The target is a dual specificity phosphatase catalytic domain-containing protein from Planctomycetia, possibly just one domain of it: MIRDIFQNRLLISDAVSARDLKSIYDQDIAAVVDLAANEPPAVLGRDIIYCRFPLHDDESNTDEMLTAAIQCLRSLLQNNFRILVACSAGMSRSPTIAAAAISMMSGESLQDCLLSISSQVPHDVSPSLLESVVHICEKLGHDS

The starting binder is a nanobody: EVQLVESGGGLVQAGGSLRLSCVASGIIDENRAQAWYRQPPGNERDWVATILRTFIDYADSVKGRFTVSRDNAKNTLYLQMNSLEPEDTATYYCWDGGRRIWGQGTLVTVSS

Co-folded model of the target and the binder:
Amino acid sequence: MIRDIFQNRLLISDAVSARDLKSIYDQDIAAVVDLAANEPPAVLGRDIIYCRFPLHDDESNTDEMLTAAIQCLRSLLQNNFRILVACSAGMSRSPTIAAAAISMMSGESLQDCLLSISSQVPHDVSPSLLESVVHICEKLGHDS
Amino acid sequence: EVQLVESGGGLVQAGGSLRLSCVASGIIDENRAQAWYRQPPGNERDWVATILRTFIDYADSVKGRFTVSRDNAKNTLYLQMNSLEPEDTATYYCWDGGRRIWGQGTLVTVSS
Repeated sequence: MIRDIFQNRLLISDAVSARDLKSIYDQDIAAVVDLAANEPPAVLGRDIIYCRFPLHDDESNTDEMLTAAIQCLRSLLQNNFRILVACSAGMSRSPTIAAAAISMMSGESLQDCLLSISSQVPHDVSPSLLESVVHICEKLGHDS
Repeated sequence: EVQLVESGGGLVQAGGSLRLSCVASGIIDENRAQAWYRQPPGNERDWVATILRTFIDYADSVKGRFTVSRDNAKNTLYLQMNSLEPEDTATYYCWDGGRRIWGQGTLVTVSS
């Protein structure tokens, strides 16, 4: 199921909904950020921005991959795209990366951003993934 | 070899409270994640709460009822469980991300 988590601009879903082209067009989604390493790539229309960052729901992701995913989502938000971010179940990788991107864009803390998302969608964030993303957000916040 | 020992479990009526403790035999690194999980009878182990420095996150089912905390001087992780429901019945485990180790578990039974 596709759920709006940020002002009709950012939506979260599972892998199935992120591969349902009819739903993507019906919801006017312009960009899909696909985080599911364990799912095959989506087949979407040629008019849709598709960015795939194959993340695992654990500690094994490289800093470079996490940074790339966060910065991609941040850039799409800054350019006012209507974005779907998805992982396998939509409960760990998607909310965590979404929270990081919103935090980096808005200046709100990662914790407040994740709390806001978790009040709107189910979440079951892996402690190891969270630890990695906290590290990346701190590193990006120190680069000025 | 560092070990984690949970305590504080038991039988409680619905609406009651329990405080679980997880004592580590060595120093807990607060810069690594620690967490509580629970395993209901006959089911998978489910995530309950995470603490990483001051960052705290809760599973949807326990938010507002459970509070995780840490006492670094005692190398102890706590889980305060309020407004307990029968669905909270499970063996509760603490997890230290720094060493990737689990405690032995403590059983919580919530009767209606």

The site is a helical surface of the target, including Q111, L114, L115, P127, L130, E131, V134 and E138, beside a loop carrying H123, D124 and V125. Residues are numbered sequentially along each chain, not by an antibody scheme. All structures and binding outcomes here are computed, and none is measured. Each round changes one binder residue in the parent sequence, the best design so far.

## Round 1: D57N

The binder's D57, in CDR2, hydrogen-bonds to the target's H123. What does D57N do to predicted binding?

It suffers badly, and no reliable pose emerges. Asparagine keeps the shape but loses the charge, suggesting that the histidine favors a carboxylate partner.

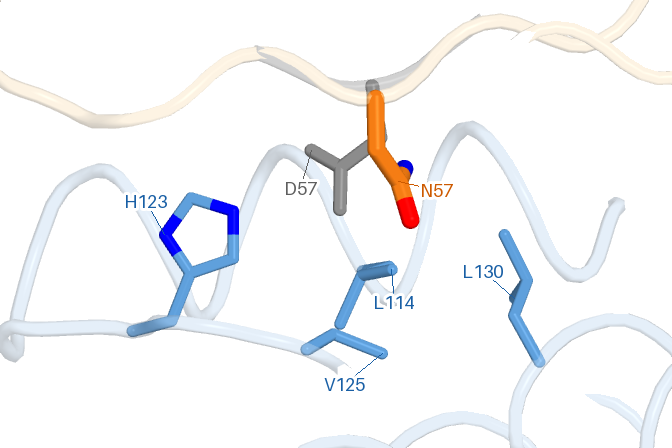
D57N on the parent's pose near target L114, H123, V125 and L130, with the old side chain gray, the new one orange and target residues blue. Each close-up shows one of several predicted models, with close polar atoms joined by dashes; the description keeps to bonds found in a majority of the models.

## Round 2: T54S

T54, in CDR2, only grazes the target's Q111. Is it true that T54S is predicted to bind less tightly than the parent?

No, the two come out roughly equal. Serine grazes Q111 too, so the missing methyl probably contributes little. The parent stays.

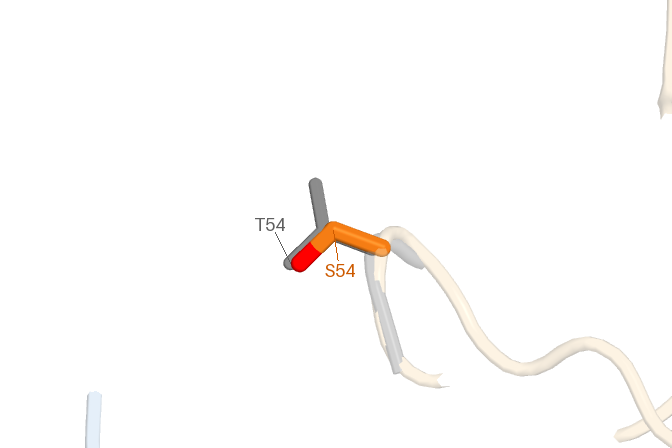
T54S, with no target residue close enough to draw.

## Round 3: F55Q

F55, in CDR2, rests against the target's L110, Q111, L114, L130 and V134. With F55Q, does the binder fall behind its parent?

Yes, far behind in predicted binding, with no dependable pose. A flexible, polar amide is probably a poor replacement for a ring on this largely hydrophobic patch.

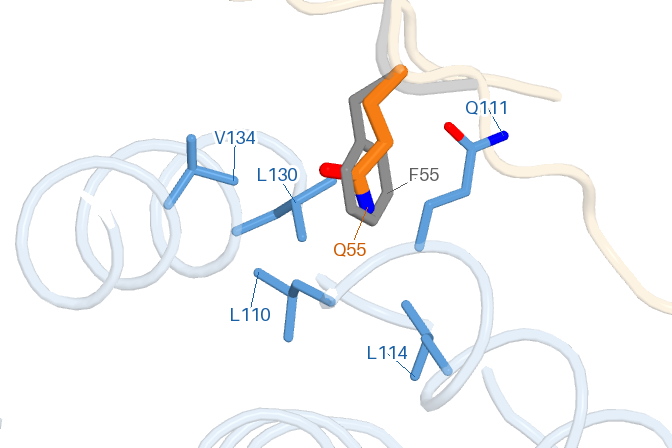
F55Q on the parent's pose, with target L110, Q111, L114, L130 and V134.

## Round 4: A35R

A35, in CDR1, sits against the target's P127. How would you describe the effect of A35R?

Strongly unfavorable in the prediction, which yields no trustworthy complex. There is likely no room for a long, charged side chain so close to the proline.

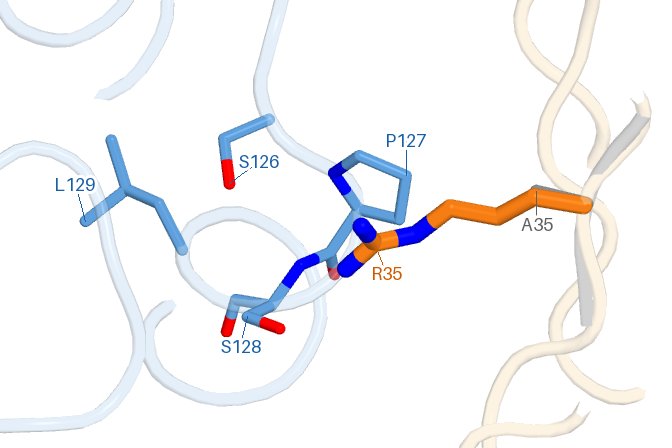
A35R on the parent's pose, with target S126, P127, S128 and L129.

## Round 5: N31R

N31, in CDR1, brushes the target's E131. True or false: N31R loosens predicted binding?

True, it is plainly weaker. The arginine only skims target V134 and E138, and the pose shifts. The binder's R32 takes over the E138 salt bridge from R53, while L52 and R53 settle against Q111. Binder A33 leaves P127, and Y58 loses its backbone hydrogen bond to H123. The added charge apparently earns little, though these exchanges do not clearly explain the decline.

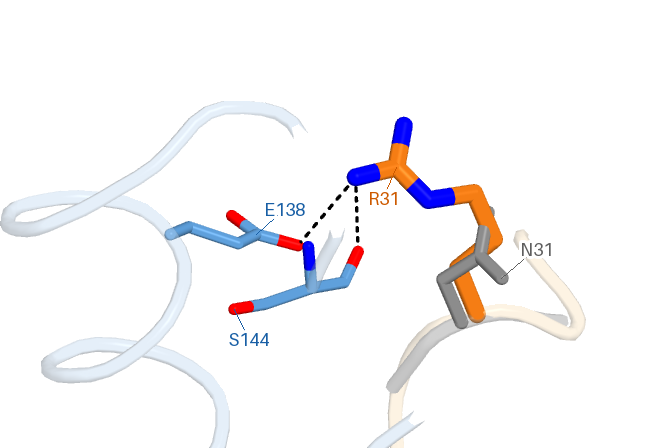
N31R, with the old binder laid onto the new pose, near target E138 and S144.

## Round 6: W95Y

W95, in CDR3, lies against the target's P127. With W95Y, is the binder no longer a match for its parent?

Indeed, predicted binding is far poorer, and the placement is uncertain. Prolines pack well on aromatic faces, and tyrosine may offer too little of that surface here.

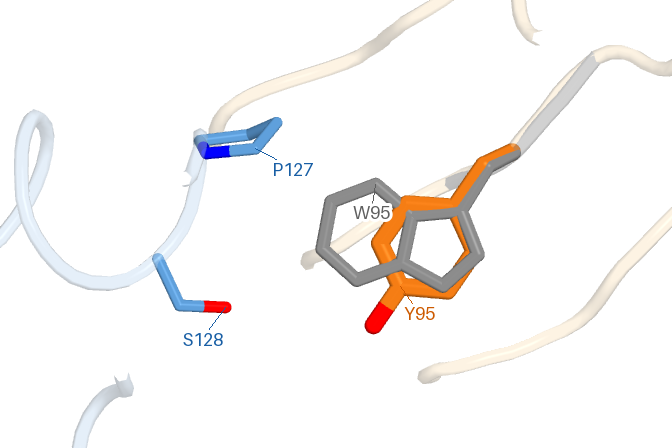
W95Y on the parent's pose, with target P127 and S128.

## Round 7: F55Y

Return to the binder's F55, on the target patch around L114 and L130. What is the effect of F55Y?

Predicted binding improves, and F55Y enters the parent sequence. The tyrosine keeps Q111, L114 and L130, leaves L110 and V134, and reaches L115. The pose shifts, with the same gains and losses elsewhere as in round 5, including R32 bridging to E138. Those exchanges alone therefore cannot explain the gain. More likely, the ring preserves hydrophobic packing while its hydroxyl favors a slightly different seat.

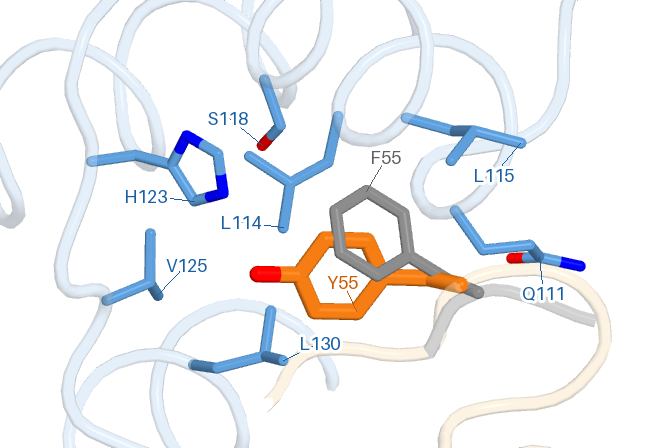
F55Y, with the old binder laid onto the new pose, near target Q111, L114, L115, H123 and L130.

## Round 8: R32Y

R32, in CDR1, now forms salt bridges with the target's E131 and E138. Would you expect R32Y to bind less tightly?

The prediction says much less tightly, and finds no convincing pose. Tyrosine cannot supply the positive charge that this acidic pair seems to need.

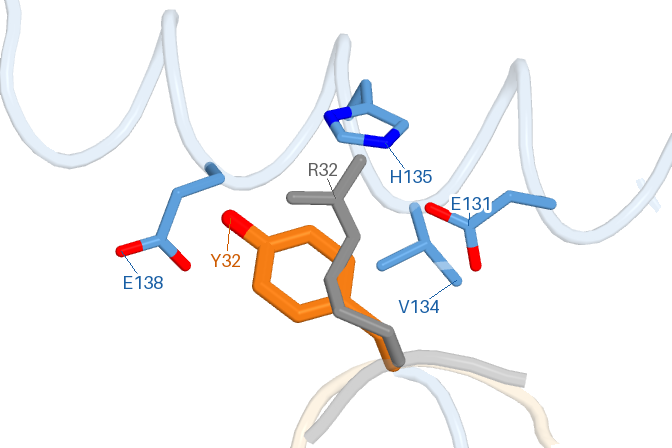
R32Y, with target E131, V134, H135 and E138.

## Round 9: T54H

In the current parent, T54 hydrogen-bonds to the target's D112. Does T54H leave the binder worse off?

No, it is predicted to bind about as well. Histidine keeps that bond and adds packing against Q111 and L115, to no clear benefit. The position seems tolerant of polar side chains, and threonine stays.

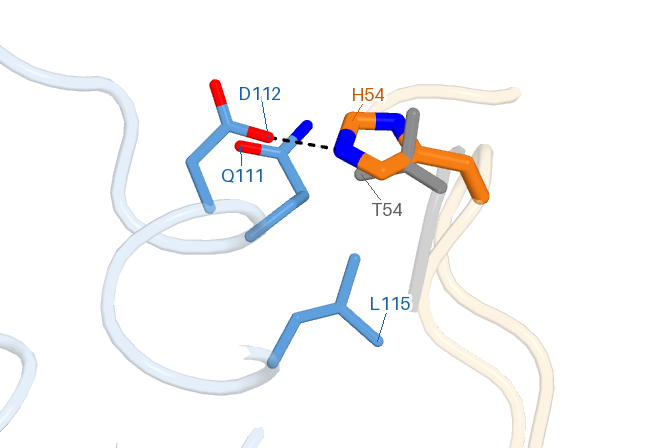
T54H, with target Q111, D112 and L115.

## Round 10: D57W

The binder's D57 still hydrogen-bonds to the target's H123. How does D57W affect binding?

Predicted binding drops steeply, with no settled pose. Tryptophan removes the carboxylate, as asparagine did, and probably crowds the loop too.

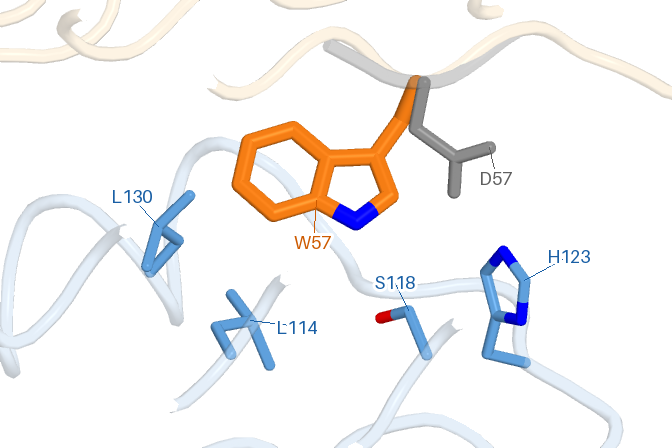
D57W on the parent's pose, with target L114, S118, H123 and L130.

## Round 11: D57E

Stay with D57 and its bond to the target's H123. True or false: D57E binds less tightly in the model?

True, and by a wide margin. Glutamate lies along target H123, D124 and V125, and binder A33 gains packing on E131. But the hydrogen bonds now go to the backbone of D124 and V125 instead of to H123, and the carboxylate sits near the like charge of D124. Taken together, the changes at 57 suggest that both charge and short reach matter.

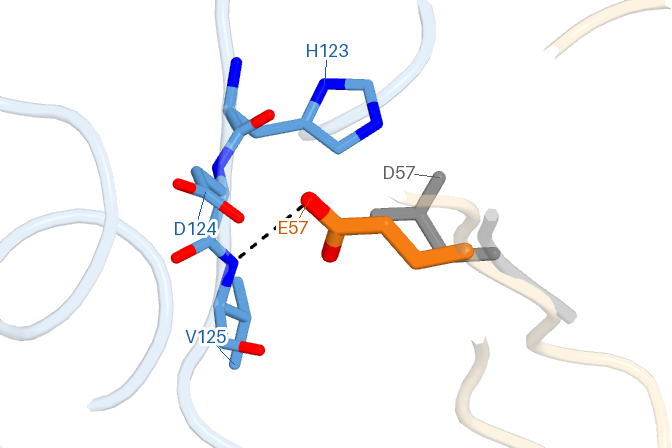
D57E, with target H123, D124 and V125.

## Round 12: R100W

R100, in CDR3, starts out salt-bridged to the target's E59, but in this parent merely brushes S132. With R100W, does the binder lose ground?

Yes, a great deal in the prediction, and no reliable pose remains. So faint a contact does not explain this; charge near the acidic surface or the shape of CDR3 may matter.

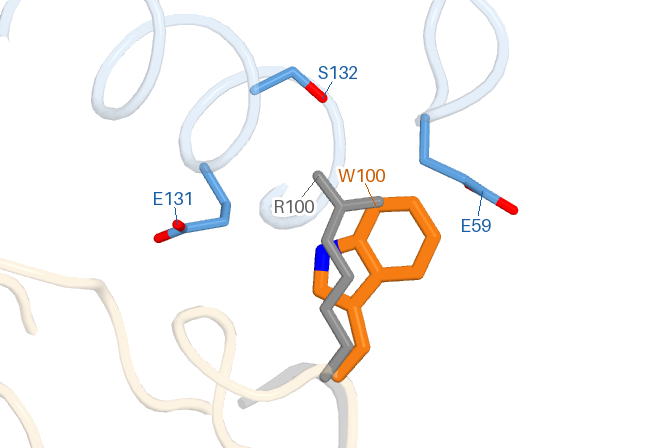
R100W on the parent's pose, with target E59, E131 and S132.

## Round 13: Y55V

The binder's Y55 nestles against the target's Q111, L114, L115 and L130. What do you make of Y55V?

It is predicted to be very harmful, leaving no credible pose. Valine is hydrophobic but probably too short to span the patch.

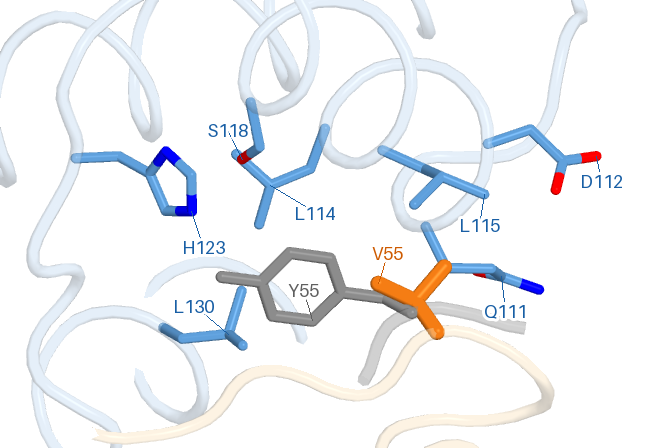
Y55V on the parent's pose, with target Q111, L114, L115 and L130.

## Round 14: Y55L

Take the same tyrosine on the same patch. Is Y55L predicted to bind less tightly?

Yes, far less. Leucine makes only glancing contact with target Q111, L115 and L130. The binder's L52 and R53 come off Q111, and T54 loses its bond to D112. An aromatic ring at 55 seems both to fill the patch and to seat the surrounding CDR2.

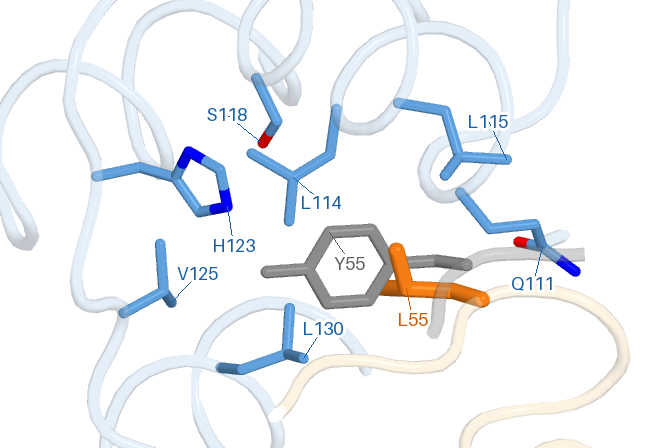
Y55L, with target Q111, L114, L115 and L130.

## Round 15: G97A

G97, in CDR3, lightly touches the target's E131. With G97A, does the binder fall short of its parent?

It does, with much weaker predicted binding and an unresolved pose. The light contact explains little. Perhaps the loop needs glycine's backbone freedom, or a methyl has no room.

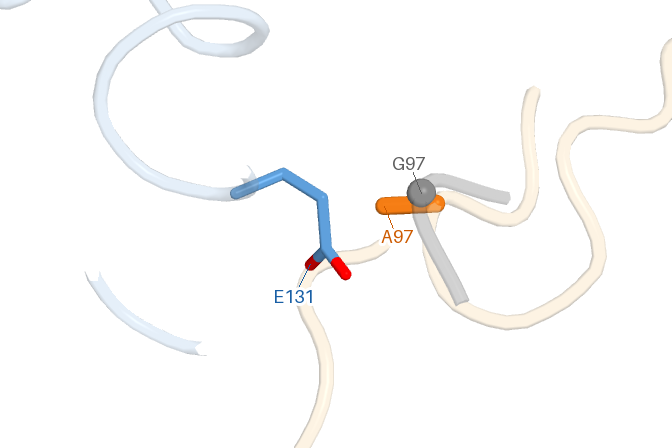
G97A, with target E131.

## Round 16: A33V

A33, in CDR1, makes a backbone hydrogen bond to the target's E131. How would you characterize A33V?

Favorable: predicted binding improves, and A33V joins F55Y in the parent sequence. Valine keeps the backbone bond and packs against P127, L130 and E131. Its branched side chain probably fills a small space that alanine leaves open.

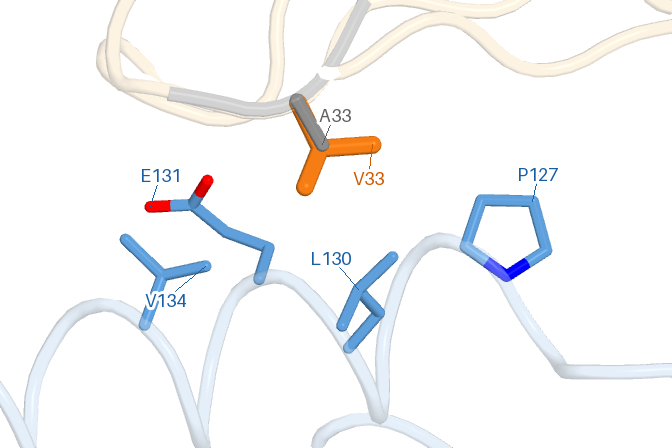
A33V, with target P127, L130, E131 and V134.

## Round 17: V33Y

The binder's V33 now fits against the target's P127, L130 and E131. True or false: V33Y binds less tightly?

True, far less in the prediction. The binder adopts a different pose, with the tyrosine against target L21, K22 and Y25, away from the site. The space that accepts valine is likely too small for this ring.

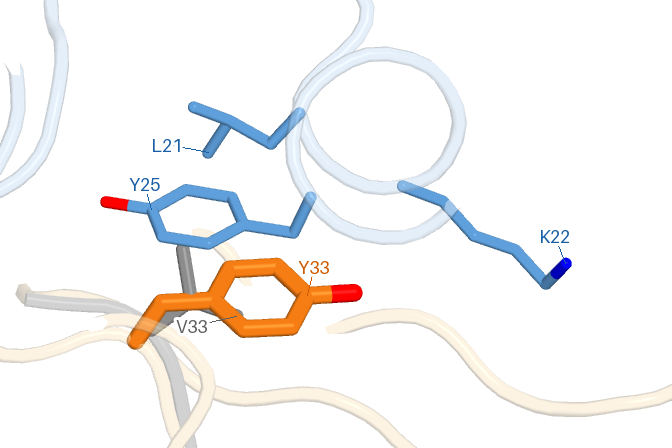
V33Y, with the old binder laid onto the new pose, near target L21, K22 and Y25.

## What this target wants

The best design is A33V/F55Y, predicted to bind far better than the start and with a confidently modelled interface: EVQLVESGGGLVQAGGSLRLSCVASGIIDENRVQAWYRQPPGNERDWVATILRTYIDYADSVKGRFTVSRDNAKNTLYLQMNSLEPEDTATYYCWDGGRRIWGQGTLVTVSS

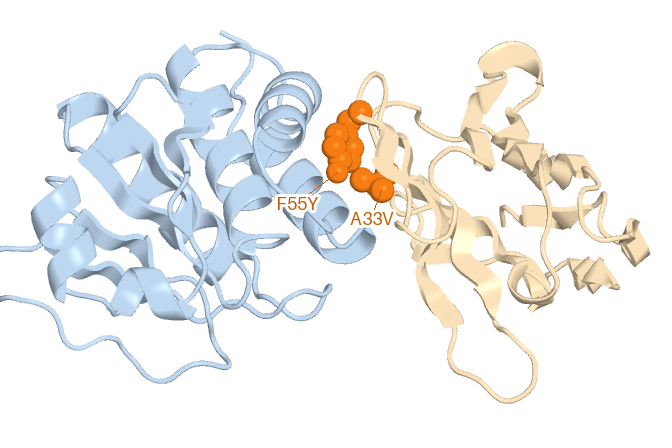
The final complex, with the target pale blue, the binder pale orange and the side chains that differ from the start as orange spheres.

The predictions favor an aromatic ring at binder position 55, preferably tyrosine, against the target's Q111, L114, L115 and L130. Around the target's P127, they favor valine at 33, a small side chain at 35 and tryptophan at 95, with the framework's W47 also in contact. On either side of this packing, they favor arginine at 32 for the target's E131 and E138, and aspartate at 57 for its H123. Position 54 accepts serine or histidine without gain.

The predictions argue against nonaromatic residues at 55, bulk at 33 or 35, a smaller ring at 95, and loss of the charge at 32 or 57. Even lengthening that aspartate toward the target's D124 is costly. Light contact is no guarantee that a position is free to change, since N31R, G97A and R100W all weaken predicted binding.